# An antibody Fv against a TrfB-related DNA-binding protein

The surface covered by this antibody is a polar patch of helices and connecting loops, with several arginines among its glutamates and serines. It belongs to a TrfB-related DNA-binding protein from Chromobacterium, and the sequence used may be just one domain. All structures and binding effects here come from computation, not from experiment.

Target sequence: MAREITPQERIRHLTPEEFEQLRPKLKRLSAGVISVAYSVLVEHKNQATVARETERSRSEVSNICKRVLDKLEDIPAGWVTVEVCVPRHLKETVFQIEQSEREKLKQ

Starting Fv: VH: DVQLQESGPSLVKPSQTLSLTCSVTGDSISRGSWSWIRKFPGNRLEYMGYVDEDAETAYNPSLKSRISITRDTSKNQYYLDLNSVTTEDTATYYCANLQRAYWGQGTLVTVSA VL: DIVLTQSPATLSVTPGNSVSLSCRASQSVDDALHWYQQKSHESPRLLIKYASELESGIPSRFRGRGRGTRFRLSINSVETEDFGMYFCQQDEFDPHTFGGGTKLEIK

HC and LC mark the antibody's heavy and light chains, and residues without either label belong to the target. Numbering is sequential along each chain. Each mutant is made from, and compared with, the template: the best design so far.

## 1. LC aspartate 94 to tyrosine

LC Asp94, in CDR-L3, hydrogen-bonds to Ser59 and Asn63 on a target helix. Substituting tyrosine is predicted to diminish binding, so the template stays.

The tyrosine only grazes those two residues. Elsewhere, LC Asp91 gains a backbone hydrogen bond to Ser59, and HC Glu53 loses its packing against Val33. A long aromatic side chain probably cannot reproduce the hydrogen bonds of a compact carboxylate.

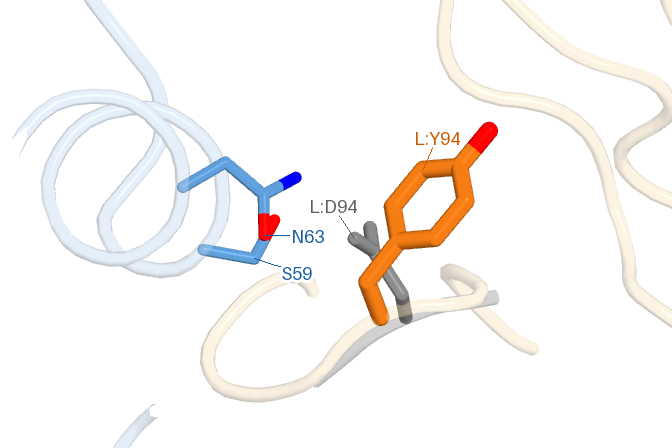
LC aspartate 94 to tyrosine beside Ser59 and Asn63, with the old side chain gray, the new one orange and target residues blue. Throughout, dashed lines are the polar contacts of just the one model drawn; the description keeps to bonds found in a majority of the models.

## 2. HC aspartate 52 to lysine

HC Asp52, in CDR-H2, forms a salt bridge with Arg67 but also lies near the like-charged Glu60. With lysine here, the modelled interface deteriorates sharply, and the mutant is discarded.

No reliable pose emerges, so the lysine's contacts are unknown. Plausibly, losing the salt bridge and placing a positive charge near Arg67 costs far more than any attraction to Glu60 repays.

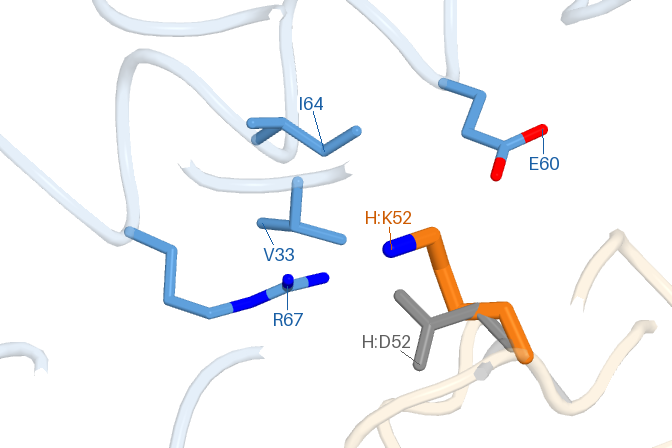
HC aspartate 52 to lysine, laid onto the template's pose, with Val33, Glu60, Ile64 and Arg67.

## 3. LC phenylalanine 93 to asparagine

LC Phe93, in CDR-L3, just brushes Ser59. The asparagine mutant is about level with the template by the score and is not adopted.

Asparagine makes equally little contact, while neighboring LC Glu92 stops packing against Arg58. The aromatic ring apparently contributes little to this interface.

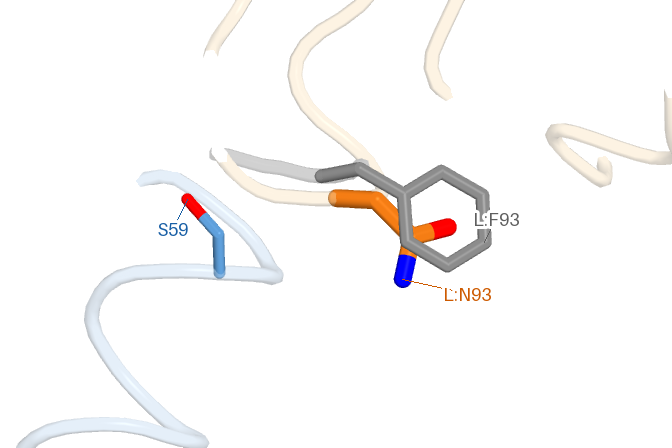
LC phenylalanine 93 to asparagine, shown with Ser59.

## 4. LC glutamate 53 to aspartate

In CDR-L2, LC Glu53 makes a salt bridge with Arg52. Shortening it to aspartate leaves predicted binding essentially unchanged, and the template keeps glutamate.

The aspartate hardly reaches Arg52. The lost bridge may matter little because LC Asp31 and LC Tyr50 also engage that arginine.

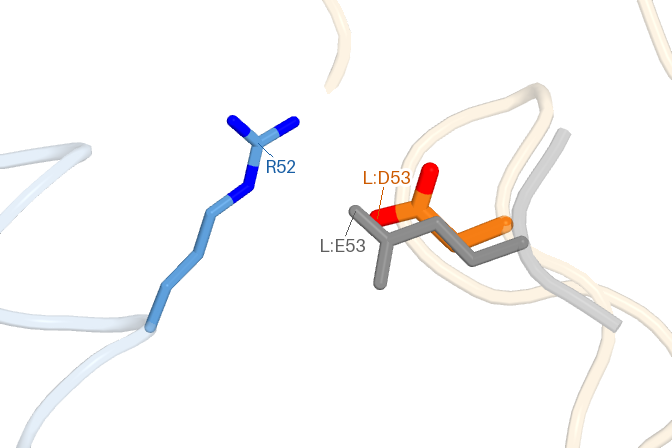
LC glutamate 53 to aspartate, shown with Arg52.

## 5. LC aspartate 94 to lysine

This substitution puts a positive charge on the residue that hydrogen-bonds to Ser59 and Asn63. The modelled interaction gets weaker, and aspartate stays.

The mutant cannot be placed on the target with confidence. Together with the tyrosine result, this suggests that the site prefers a short hydrogen-bond acceptor. Lysine's charge may be a further liability near an arginine-bearing helix.

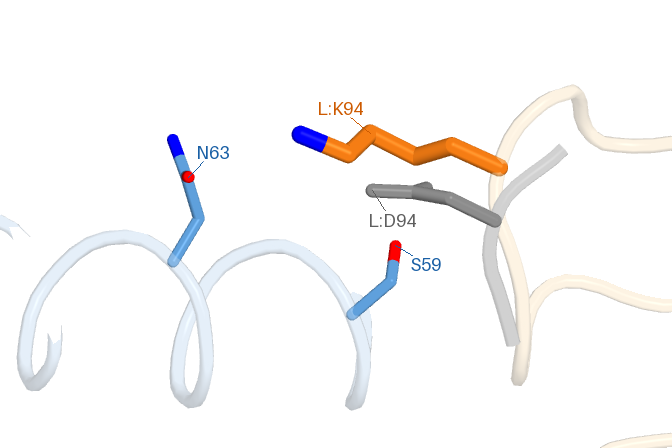
LC aspartate 94 to lysine, shown with Ser59 and Asn63.

## 6. HC glutamate 56 to valine

HC Glu56, in CDR-H2, rests against Arg67. Valine is expected neither to help nor to hurt, and the template is retained.

Valine packs against Arg67 too. An acid beside an arginine need not form a salt bridge, and here simple contact seems to be enough.

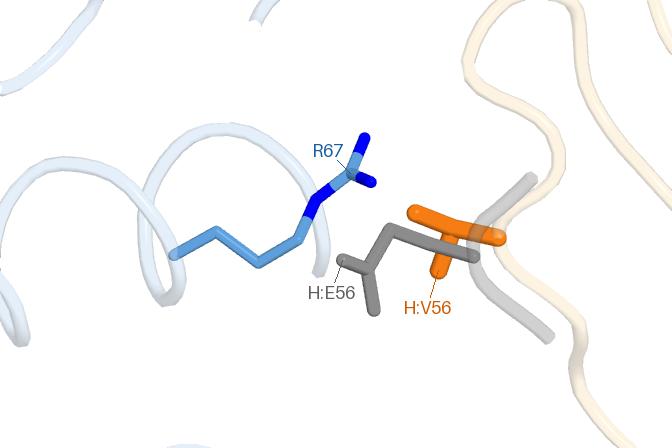
HC glutamate 56 to valine, shown with Arg67.

## 7. LC aspartate 91 to serine

LC Asp91, in CDR-L3, packs against Ser57, and its backbone hydrogen-bonds to the backbones of Arg58 and Ser59. The serine mutant is inferior by the score and is dropped.

Serine keeps only faint contact with all three. Backbone bonds can depend on a side chain, and the aspartate may hold this loop in position. Its charge could also suit the helix that begins at Arg58, since helix N-termini are partially positive.

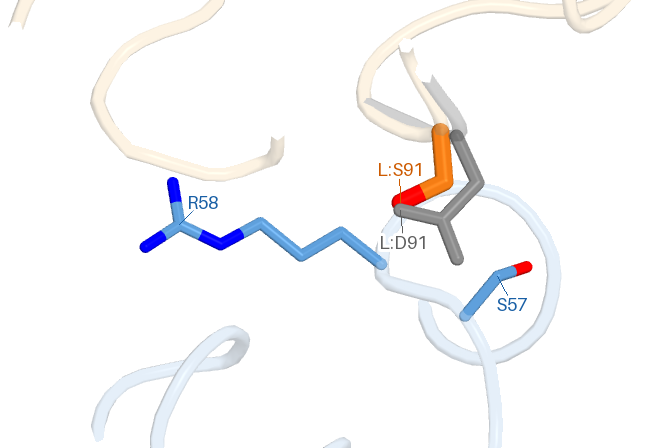
LC aspartate 91 to serine, shown with Ser57 and Arg58.

## 8. LC aspartate 30 to serine

LC Asp30, in CDR-L1, forms a salt bridge with Arg58. With serine, the modelled interface holds steady, and the template stands.

The serine has no consistent contact with the target. The bridge thus looks dispensable, perhaps because LC Glu92 also pairs with Arg58.

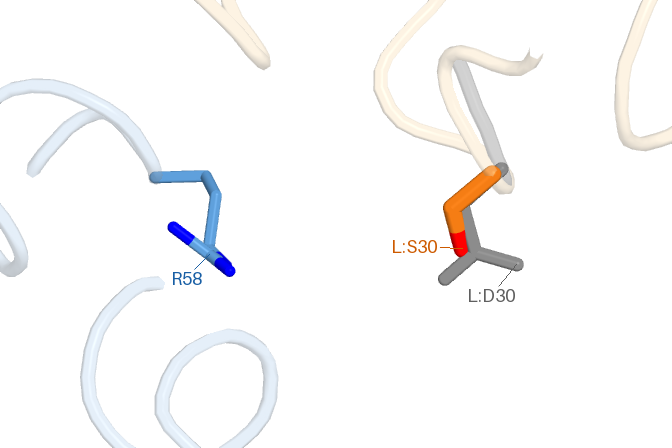
LC aspartate 30 to serine, shown with Arg58.

## 9. LC phenylalanine 93 to tyrosine

Here a hydroxyl is added to the ring that lightly touches Ser59. Predicted binding is about the same, so phenylalanine remains.

Tyrosine also merely skims Ser59. Three different side chains now perform alike, as one would expect at the fringe of an interface.

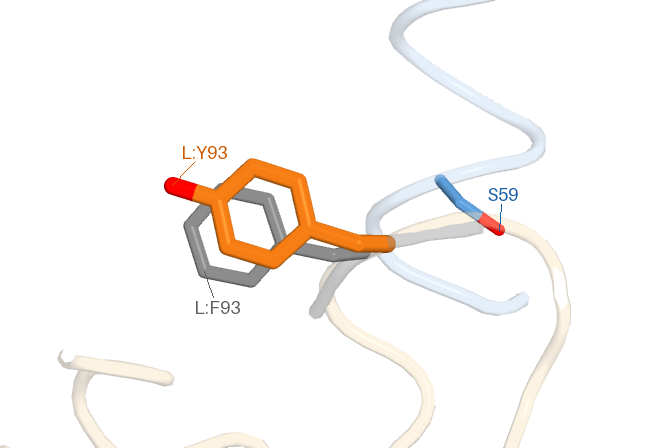
LC phenylalanine 93 to tyrosine, shown with Ser59.

## 10. LC aspartate 30 to tryptophan

A large aromatic group replaces the acid that pairs with Arg58. The modelled interaction is neither stronger nor weaker, and the substitution is not kept.

Tryptophan can stack on arginine, but this one scarcely meets Arg58. Taken with the serine result, neither charge nor size appears to matter much here.

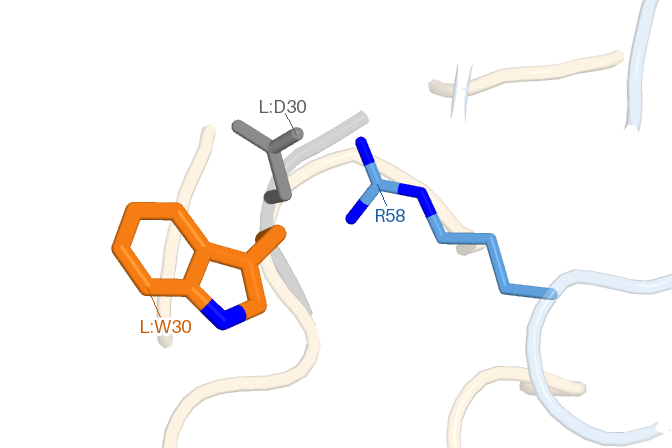
LC aspartate 30 to tryptophan, shown with Arg58.

## 11. HC tyrosine 50 to glutamine

HC Tyr50, in CDR-H2, packs against Glu60 and hydrogen-bonds to Asn63. The glutamine mutant roughly ties with the template by the score, so tyrosine stays.

Glutamine retains only a glancing contact with Glu60 and loses the bond to Asn63. The contacts do not explain why this costs so little.

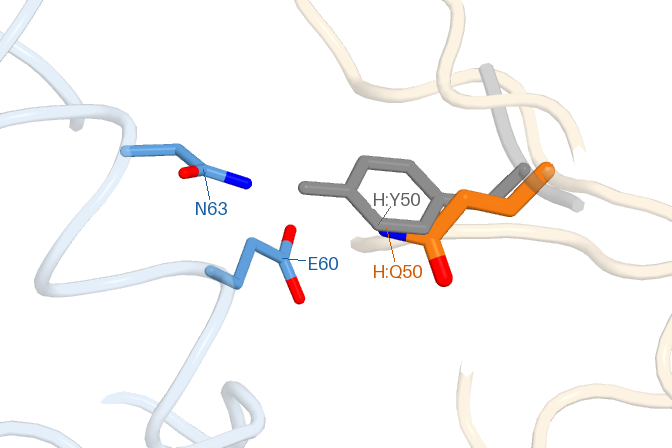
HC tyrosine 50 to glutamine, shown with Glu60 and Asn63.

## 12. HC glutamate 53 to aspartate

HC Glu53, in CDR-H2, hydrogen-bonds to Ser30, packs against Ser30 and Val33, and forms a salt bridge with Arg56. Aspartate is predicted to boost binding, and this mutant becomes the template.

The shorter acid keeps the Val33 packing and the Arg56 bridge, but gives up Ser30 and sits near the like-charged Glu60. These changes alone do not explain the gain. Perhaps the loop settles better with a shorter side chain, since HC Asp54 forms a salt bridge with Arg67 in the new template.

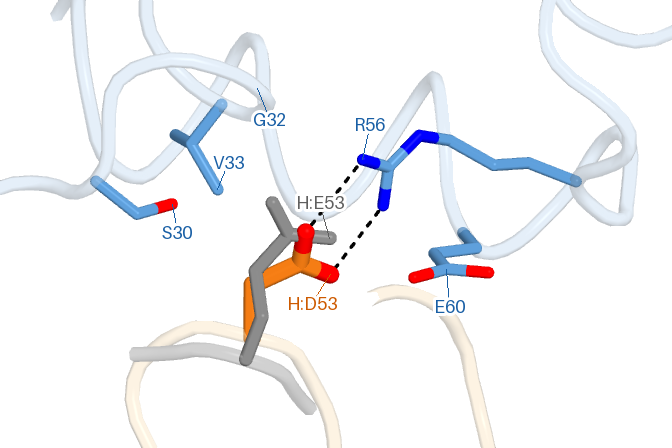
HC glutamate 53 to aspartate, shown with Ser30, Gly32, Val33, Arg56 and Glu60.

## 13. HC aspartate 54 to serine

HC Asp54, in CDR-H2, packs against Leu29 and Val33, hydrogen-bonds to both the backbone and side chain of Ser30, and pairs with Arg67. The substitution is expected to hurt binding and is left behind.

Serine preserves both bonds to Ser30 but loses the packing and the salt bridge. Elsewhere, LC Asp31 gains a bridge to Arg58. Hydrogen bonding alone seems insufficient here: the aspartate's charge, its extra bulk or both probably matter.

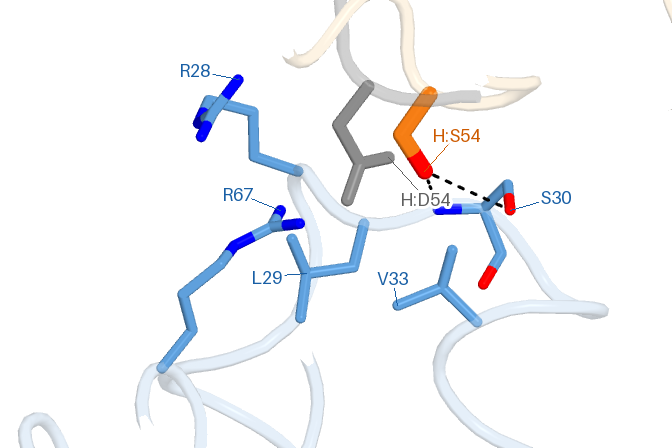
HC aspartate 54 to serine, shown with Arg28, Leu29, Ser30, Val33 and Arg67.

## 14. HC serine 33 to phenylalanine

HC Ser33, in CDR-H1, hydrogen-bonds to Glu60. The modelled interface deteriorates with phenylalanine, so serine is retained.

The ring packs against Arg56 and Glu60 but cannot supply the hydrogen bond. Covering a carboxylate with a nonpolar group while removing its partner probably costs more than the added packing returns.

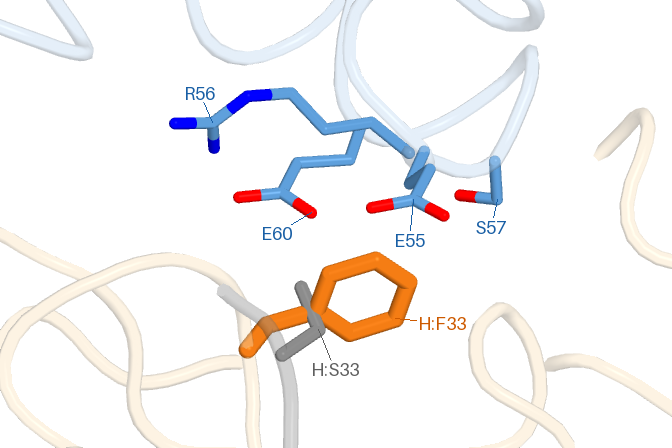
HC serine 33 to phenylalanine, shown with Glu55, Arg56, Ser57 and Glu60.

## 15. HC glycine 32 to arginine

HC Gly32, in CDR-H1, makes no lasting contact with the target. With arginine, the modelled interaction gets stronger, and the substitution is carried forward.

The arginine forms a salt bridge with Glu55, a loop residue that also pairs with HC Arg100. The gain likely comes from adding a complementary charge where no contact has to be given up.

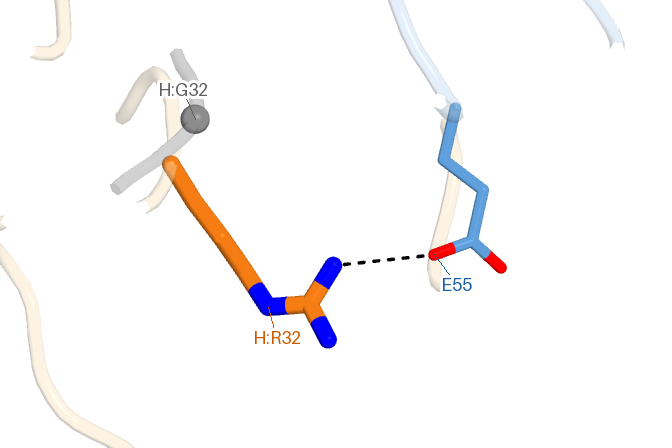
HC glycine 32 to arginine, shown with Glu55.

## The resulting design

The best design carries two substitutions, HC glutamate 53 to aspartate and HC glycine 32 to arginine. It is far superior to the starting Fv by the score, although confidence in its predicted interface is only moderate.

Final Fv: VH: DVQLQESGPSLVKPSQTLSLTCSVTGDSISRRSWSWIRKFPGNRLEYMGYVDDDAETAYNPSLKSRISITRDTSKNQYYLDLNSVTTEDTATYYCANLQRAYWGQGTLVTVSA VL: DIVLTQSPATLSVTPGNSVSLSCRASQSVDDALHWYQQKSHESPRLLIKYASELESGIPSRFRGRGRGTRFRLSINSVETEDFGMYFCQQDEFDPHTFGGGTKLEIK

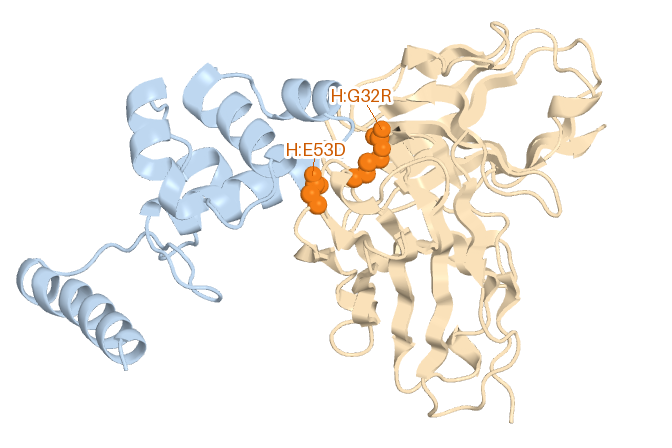
The whole final complex, with the target pale blue, the binder pale orange and the side chains that differ from the start as orange spheres.

## What this target wants from a binder

The predictions favor charges matched to their immediate neighbors. In CDR-H2, that means aspartates at HC 52, 53 and 54, which pair with Arg67 and Arg56 and contact Leu29, Ser30 and Val33. Opposite Glu55, it means a positive side chain, with HC Arg32 joining HC Arg100.

Along the stretch from Ser57 to Asn63, the models prefer compact polar residues: aspartate at LC 91 and LC 94, and serine at HC 33 to bond with Glu60. LC 30, LC 53, LC 93, HC 50 and HC 56 tolerate the substitutions tried, so a visible salt bridge or hydrogen bond is not always an important one.

The predictions argue against lysine at HC 52 or LC 94, against aromatic rings that displace hydrogen bonds at HC 33 or LC 94, and against trimming the aspartates at HC 54 or LC 91 to serine.